Designing a minibinder for an Acidobacteriota outer membrane protein

The surface covered by the binder was largely hydrophobic, made up of an extended stretch near the target's N-terminus and a neighboring face of beta strands. The target was an outer membrane protein with a beta-barrel domain, from an unclassified member of the Acidobacteriota, and the sequence used may be one domain of it. All structures and outcomes here were computed, and none has been tested by experiment.

Target sequence: MRKTFFFMLLILHGFSGILRGQERFGFEIGGYAARANWQERRFQVGPPQASPPFSVGFNYDDTNAYGIRFNLLSQNHWGGELAYSYQKNTVRLTRQSSTPVVLSGGVHHFFYNMVFYPMHYSARRVMPFATVGLGVAGYHLSDLARARAADPRVYGIGNLESIDNRFAFNYGVGVKVGVFSHFGIRADLRHLFSDVPRYGLLKESSNRNQFVLPTHGKLQTYEGSAGIYFHFLK

Starting binder, 73 residues: GESTLNIFYARIEVKNKDGSGSLTIHIFVFSESDDEEDVFGADLFFRSFTYFIIFFFESNPGIDVDYDMSRFR

Modelled complex:
Amino acid sequence: MRKTFFFMLLILHGFSGILRGQERFGFEIGGYAARANWQERRFQVGPPQASPPFSVGFNYDDTNAYGIRFNLLSQNHWGGELAYSYQKNTVRLTRQSSTPVVLSGGVHHFFYNMVFYPMHYSARRVMPFATVGLGVAGYHLSDLARARAADPRVYGIGNLESIDNRFAFNYGVGVKVGVFSHFGIRADLRHLFSDVPRYGLLKESSNRNQFVLPTHGKLQTYEGSAGIYFHFLK
Amino acid sequence: GESTLNIFYARIEVKNKDGSGSLTIHIFVFSESDDEEDVFGADLFFRSFTYFIIFFFESNPGIDVDYDMSRFR
């Protein structure tokens, strides 16, 4: 079994000193709820034109995600954003003429985004914005999903990895609406991309009984969200 | 191969040019893997994230950014 983990830690100090001397910077913290719509992918197994043709469908359910954001604001048109979200979700692997493999789990998204405000930023105004960023999609399977995958009486497809972290990219547009001087609401439309998780499944195998998942390209998600934010530290 | 723990570290010091205040940001990325491709990906993520932070602050006139990056095994 492959051992892999990935973890990030941020530590800041001197923060108060910058705020006293830097009225040109602002900070925001926010929370949001989102609806994630996942693109289904389908991957060919074996030679093209095989008879019968073989393919494996790969599909996460459309579901709700919930997250937090930290934003760095300046007096220019640019801001910075750290965004984290989580969704419980189930991936469905569809084989031709077979019962689908259904694996419960979830997806973590962590992004660092650059934010562009076409208008000069004002916390008390309607502020359209665009975002672009990079990050990680942390795919995981539940213990139950892994047990069912390994059990020959259920799926018998092997010992799956519980975590499969993938590089991710996103871009989006949105609007902030200031309600009070320290509080506002925000709506976003985002398009997310990552590599397709395999949870340790091989792309190909000489073993005819081995379940394979010959992934390629990107897994796409469309996300609409609404949230609140507070101007923290002035 | 055997799994190894890699720690990518950056220290970013953000200072007002007039000396009125400063902020220090410490970034740690931990990666344990026996696959060099995973270690390369973690390094890429760490570098891109670190430079994102640096460029955000450098985009503001009146700010000096000083930084240092290290890798530990």

The binder's second strand paired with the target's N-terminal stretch through backbone hydrogen bonds, while its helix lay across the neighboring face. Each variant was made from the running best and compared with it.

The first variant changed Ser48 to Thr in the helix and Asn60 to Thr in the following loop. Ser48 had hydrogen-bonded to target Tyr112, and Asn60 had touched target Phe25 and hydrogen-bonded to Ser74. This form was predicted to grip the target less tightly and was dropped. It could not be placed reliably. Threonine's branched side chain may have suited one or both sites poorly.

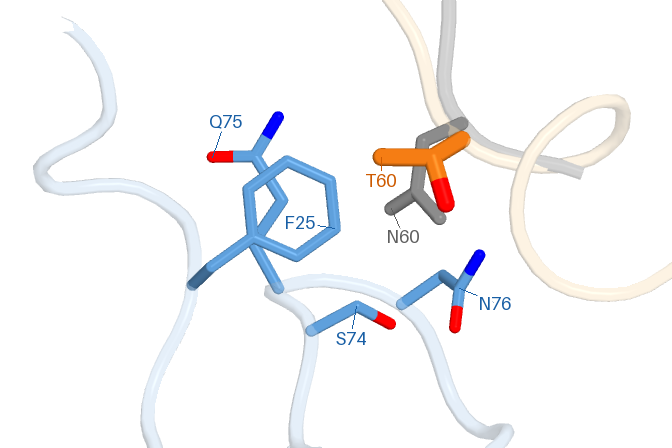
Asn60 to Thr, laid onto the earlier pose near target Phe25, Ser74 and Asn76, with the old side chain gray, the new one orange and target residues blue. Here and below, any dashes link polar atoms that lie close in one sampled model; the text goes by what most predictions agree on, which may be fewer bonds.

Next came Ile27 to Trp, at a second-strand position resting on target Leu10. The predicted association was on par with the running best, so isoleucine stayed. Tryptophan reached target Met8, Leu9 and Leu10, but binder Phe49 lost Met8 and Leu10. The larger ring seemed mainly to take over surface that was already covered.

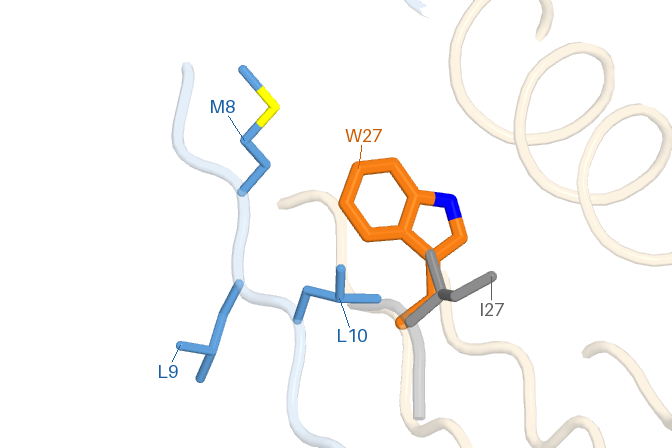
Ile27 to Trp beside target Met8, Leu9 and Leu10.

The neighboring substitution was His26 to Phe. Histidine had paired its backbone with target Ile11, packed against it and hydrogen-bonded to His13. In the model, the change left the binder better at binding, and it was carried forward. Phenylalanine kept both interactions with Ile11 and gave up the bond to His13. A nonpolar ring probably suited this greasy strand better than a polar one.

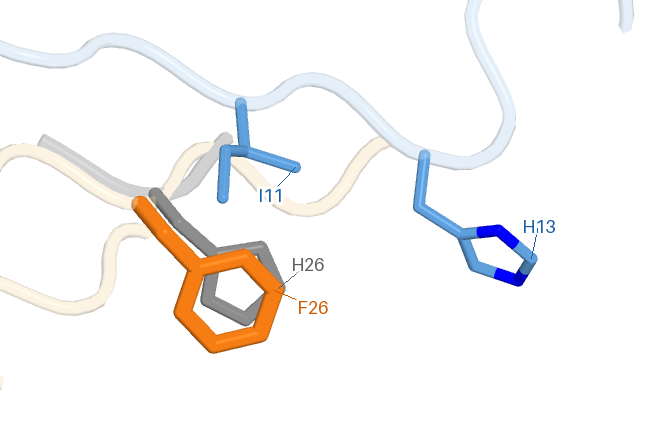
His26 to Phe beside target Ile11 and His13.

Ser48 to Val returned to the helix serine that bonded to target Tyr112. The valine form was predicted to grip far less tightly and was discarded, with no dependable binding arrangement. Valine cannot make the side-chain hydrogen bond. It also branches next to the backbone, as the earlier threonine did, so crowding or a less stable helix could have affected both variants.

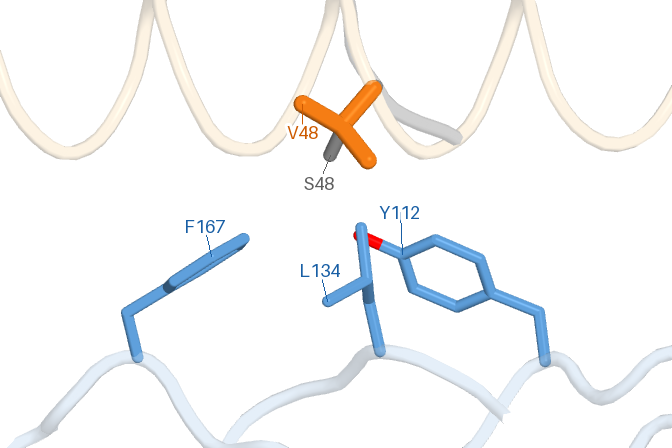
Ser48 to Val, laid onto the earlier pose near target Tyr112, Leu134 and Phe167.

One variant combined Lys15 to Ser, Glu32 to Asp, Ser59 to Asp and Tyr67 to Phe. Lys15, in the first strand, had grazed target Ile18, and Glu32, in the second, had paired with and packed against target Phe5. Ser59 in the helix and Tyr67 in the third strand had no lasting contacts. Predicted association was strongly disfavored relative to the running best, and the set was dropped. No reliable complex emerged, and no single substitution could be blamed.

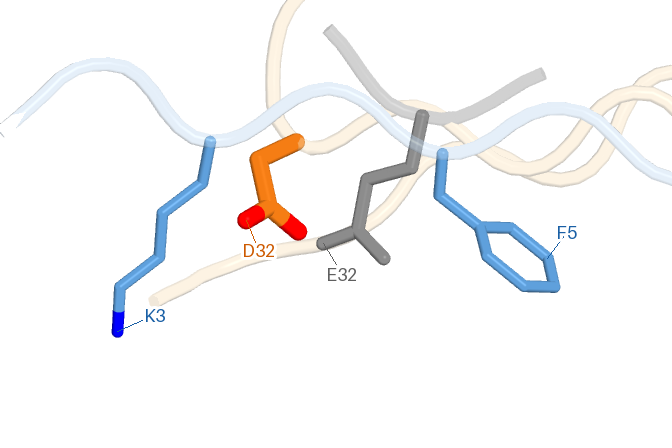
Glu32 to Asp, laid onto the earlier pose near target Lys3 and Phe5.

Thr24 to Leu altered a second-strand residue whose backbone bonded to target His13. In the model, this left the binder much worse at binding, with an uncertain placement, and threonine was retained. Leucine offers the same backbone groups, so the contacts did not explain the loss. Threonine's preference for beta strands may have mattered.

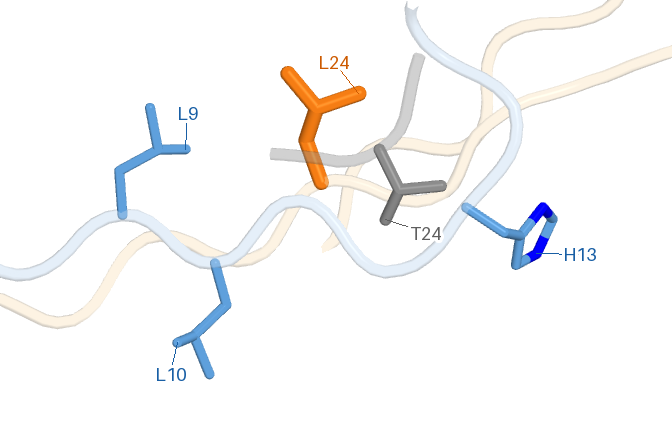
Thr24 to Leu near target Leu9, Leu10 and His13.

Further along that strand came Phe30 to Tyr. Phenylalanine had packed against target Phe5 and Phe7 and paired its backbone with Phe7. The tyrosine form was predicted to grip more tightly and became the running best. Tyr30 instead paired with and packed against target Phe6, suggesting that the strands had slipped by one residue. The ring preserved aromatic packing, and its hydroxyl may have favored the new alignment, although it had no evident partner.

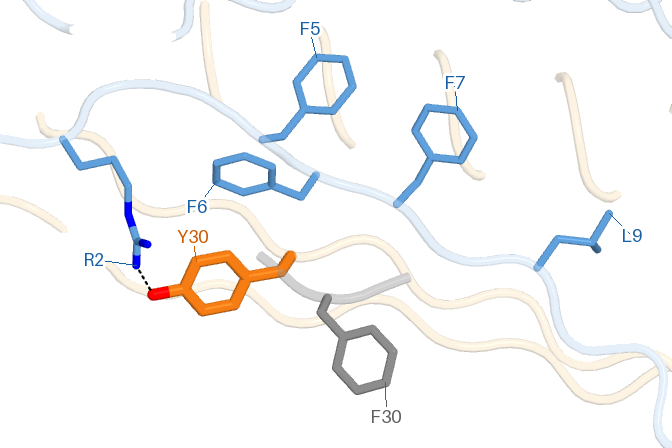
Phe30 to Tyr with target Arg2, Phe5, Phe6, Phe7 and Leu9.

Arg11 to Glu reversed a charge in the first strand, at a position with no persistent target contact. Association was predicted to be strongly disfavored, and arginine stayed. Glutamate made no lasting contact either, while binder Leu44 lost target Phe167 and other contacts shifted. These changes gave no clear explanation, though an effect on the binder's own fold was possible.

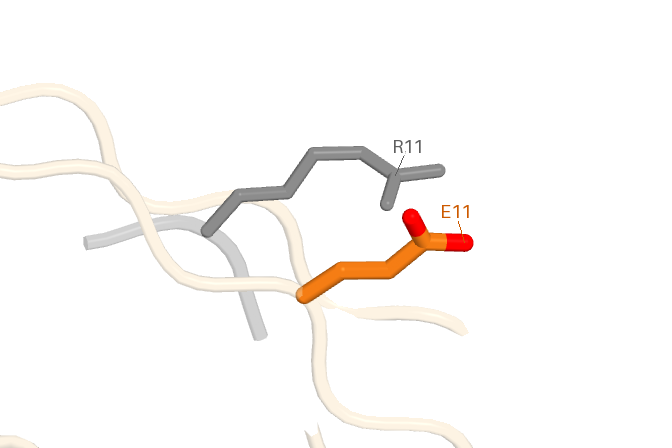
Arg11 to Glu, with no target residue close enough to be drawn.

Val29 to Gly was tested with Phe55 to Asp. Val29, in the second strand, had rested on target Phe5, and Phe55, in the helix, had brushed target Met114. In the model, the pair left the binder far worse at binding and was rejected. Its position on the target was unresolved. Glycine could have loosened the strand, and aspartate would have brought charge to a nonpolar patch, but their effects were not separated.

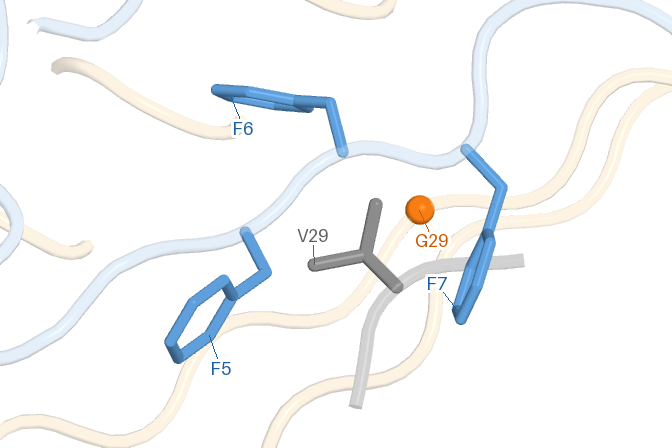
Val29 to Gly near target Phe5, Phe6 and Phe7.

Ser22 to Glu and Glu32 to Asp changed opposite ends of the second strand. Ser22 had lightly touched target His13, Gly14 and Ile18, while Glu32 now formed a salt bridge with target Arg2 and a backbone bond with Thr4. This form was predicted to grip more tightly, and both substitutions were kept. Glu22 made the same light contacts, and Asp32 simply lay against Arg2, so the contacts did not account for the gain. Asp32 had also appeared in a rejected set, a reminder that a group's outcome does not settle the value of each member.

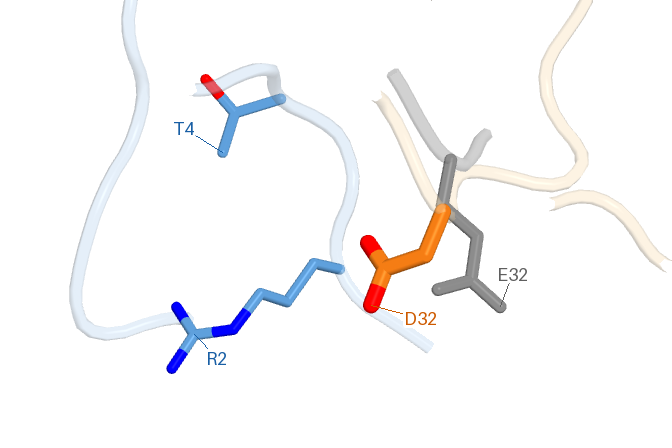
Glu32 to Asp beside target Arg2 and Thr4.

Phe52 to Tyr added a hydroxyl to a helix residue lying on target Tyr112 and Asn113. Predicted association was heavily disfavored, and phenylalanine remained. Tyrosine touched target Leu72, Leu82 and Tyr112 and hydrogen-bonded to the backbone of Glu81 and Asn113, but binder Thr24 lost its backbone bond to target Leu12. Accommodating the hydroxyl may have disturbed the strand pairing. New hydrogen bonds did not guarantee a better design.

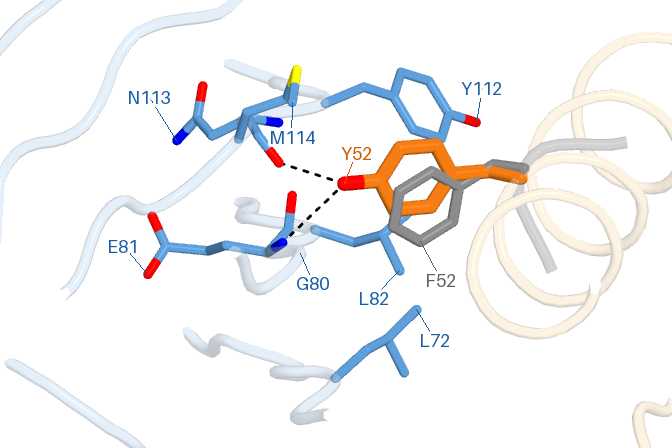
Phe52 to Tyr among target Leu72, Glu81, Leu82, Tyr112 and Asn113.

Another variant joined Lys15 to Asn with three helix substitutions, Ala42 to Ser, Phe45 to Leu and Phe52 to Met. Lys15 had skimmed target Ile18, Ala42 had touched Phe5, and Phe52 had covered Tyr112 and Asn113. Phe45 had sat among target Phe5, Phe7, Phe110, Tyr112, Val136 and Phe167. In the model, the combination left the binder much worse at binding, and it was dropped. The binder shifted: Leu45 had no stable contact, Met52 kept only Tyr112, and Ser42 and Asn15 touched the target only lightly. Lost aromatic packing was a plausible cause, though it was not isolated.

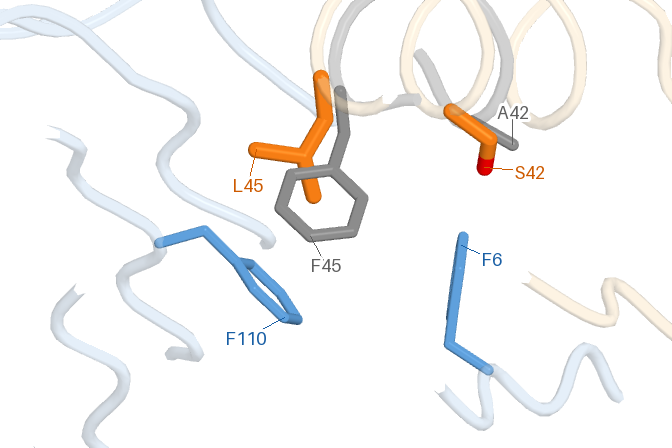
Phe45 to Leu and Ala42 to Ser near target Phe6 and Phe110, with the old binder laid onto the new pose.

Leu23 to Ile and Ile27 to Leu in the second strand came with Gly41 to Leu and Tyr51 to Phe in the helix. Leu23 had packed against target Gly14, Phe15 and Ile18. Ile27 had only grazed target Met8 and Leu9, Gly41 had grazed Phe5, and Tyr51 had no regular contact. This form was predicted to grip more tightly, and all four were carried forward. Ile23 kept Gly14 and Phe15, Leu27 packed against Phe7 and Leu9, and Leu41 reached Phe5, Asn165 and Phe167. Phe51 stayed off the interface. Fuller nonpolar packing may have helped, but the credit belonged to the group.

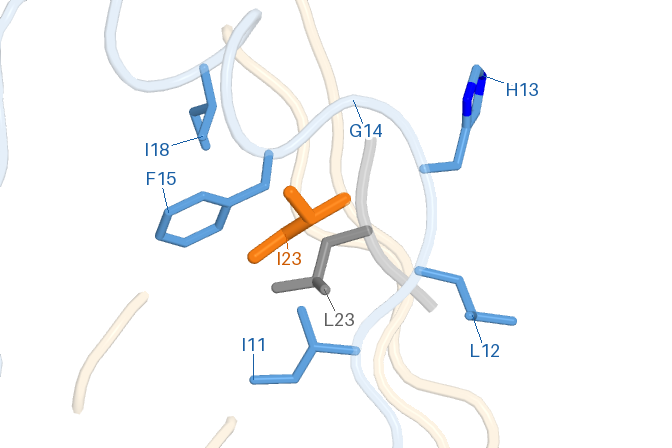
Leu23 to Ile near target Gly14, Phe15 and Ile18.

Ile23 to Val was then combined with Asp38 to Ser, Phe45 to Glu and Ile53 to Gln in the helix. On the target, Ile23 had touched Gly14 and Phe15, Asp38 had touched Lys3, Phe45 had filled its aromatic cluster, and Ile53 had brushed Leu9. Predicted association was strongly disfavored, and the set was discarded. No trustworthy arrangement was found. A charge at position 45 seemed the likeliest problem, although the other substitutions may have contributed.

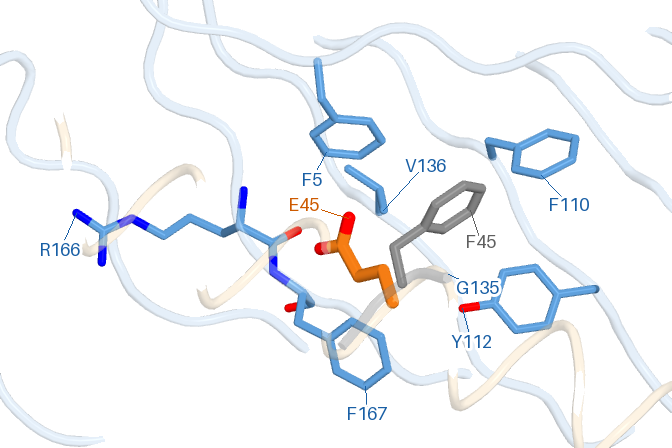
Phe45 to Glu, laid onto the earlier pose near target Phe5, Phe110, Tyr112, Val136 and Phe167.

Gly21 to Gln and Glu22 to Arg changed the loop and the start of the second strand. Gly21 had lightly touched target Gly17 and Ile18, and Glu22 had skimmed His13, Gly14 and Phe15. In the model, the pair left the binder far worse at binding, without a settled placement, and it was rejected. Such slight contacts explained little. The loop may have needed glycine's flexibility, or the charge reversal may have been unfavorable.

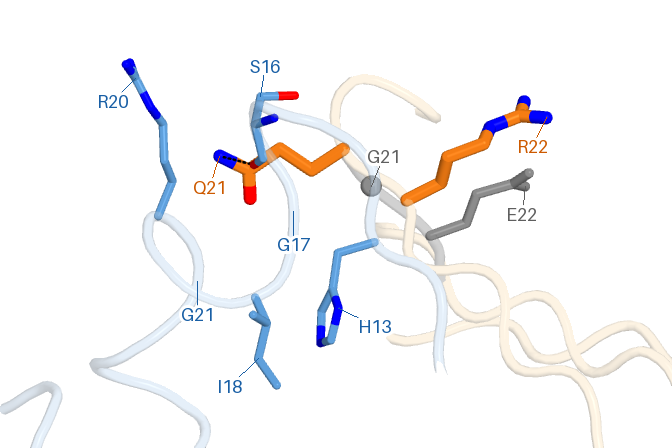
Gly21 to Gln and Glu22 to Arg near target His13, Gly17, Ile18 and Arg20.

Thr24 to Trp and Phe49 to Trp enlarged a strand residue and a helix residue. Thr24 had paired with the backbone of target Leu12, and Phe49 had packed against target Leu82, Phe110 and Tyr112. This form was predicted to grip far less tightly and was dropped. The binder sat differently, with Trp24 on target Leu134 and Phe167, and Trp49 spread over a wider patch including Phe70 and Tyr84 and bonded to the backbone of Phe111. The bulky rings may have been incompatible with the earlier strand pairing.

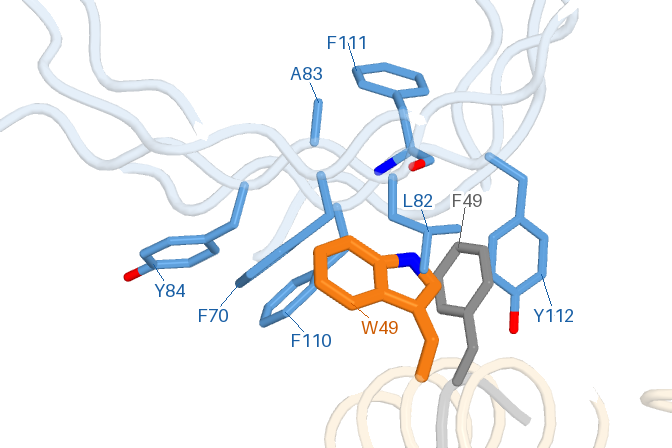
Phe49 to Trp near target Phe70, Leu82, Tyr84, Phe110 and Tyr112, with the old binder laid onto the new pose.

The best design overall carried Ser22 to Glu, Leu23 to Ile, His26 to Phe, Ile27 to Leu, Phe30 to Tyr, Glu32 to Asp, Gly41 to Leu and Tyr51 to Phe. It was predicted to bind far better than the starting design, with a confidently modelled interface.

Final sequence: GESTLNIFYARIEVKNKDGSGEITIFLFVYSDSDDEEDVFLADLFFRSFTFFIIFFFESNPGIDVDYDMSRFR

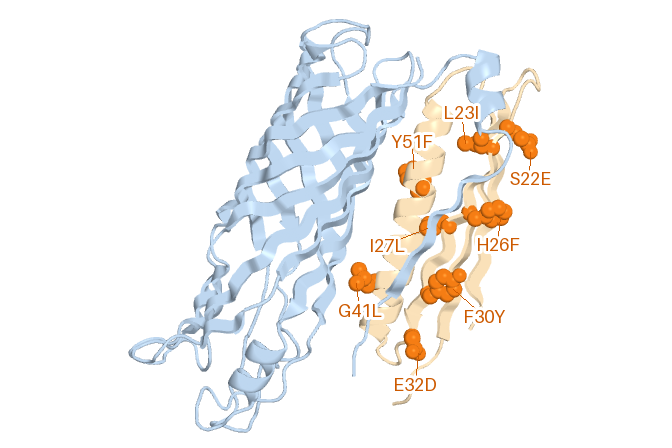
The final complex, with the target pale blue, the binder pale orange and side chains that differ from the start shown as orange spheres.

For this target, the predictions favored a paired strand backed by a hydrophobic helix. Binder positions 24, 26, 28 and 30 bonded to the backbone of target Leu12, Leu10, Met8 and Phe6, respectively. The preferred design had threonine at 24, aromatic rings at 26, 28 and 30, and aliphatic side chains at 23, 25, 27 and 29. On the helix, Leu41 and Leu44 covered target Phe167, while Phe45, Phe49 and Phe52 surrounded target Tyr112, which also bonded to the small, polar Ser48. Binder Phe55, Phe56 and Phe57 extended the packing toward target Met114, Leu72 and Phe25.

The predictions argued against leucine at 24, valine at 48, tyrosine at 52 and glutamate at 11, each tested alone. With less certainty, because the substitutions came in groups, they also argued against shrinking or charging the helix's aromatic residues, putting glycine in the pairing strand, replacing Gly21 and Glu22, and placing tryptophan at 24 and 49.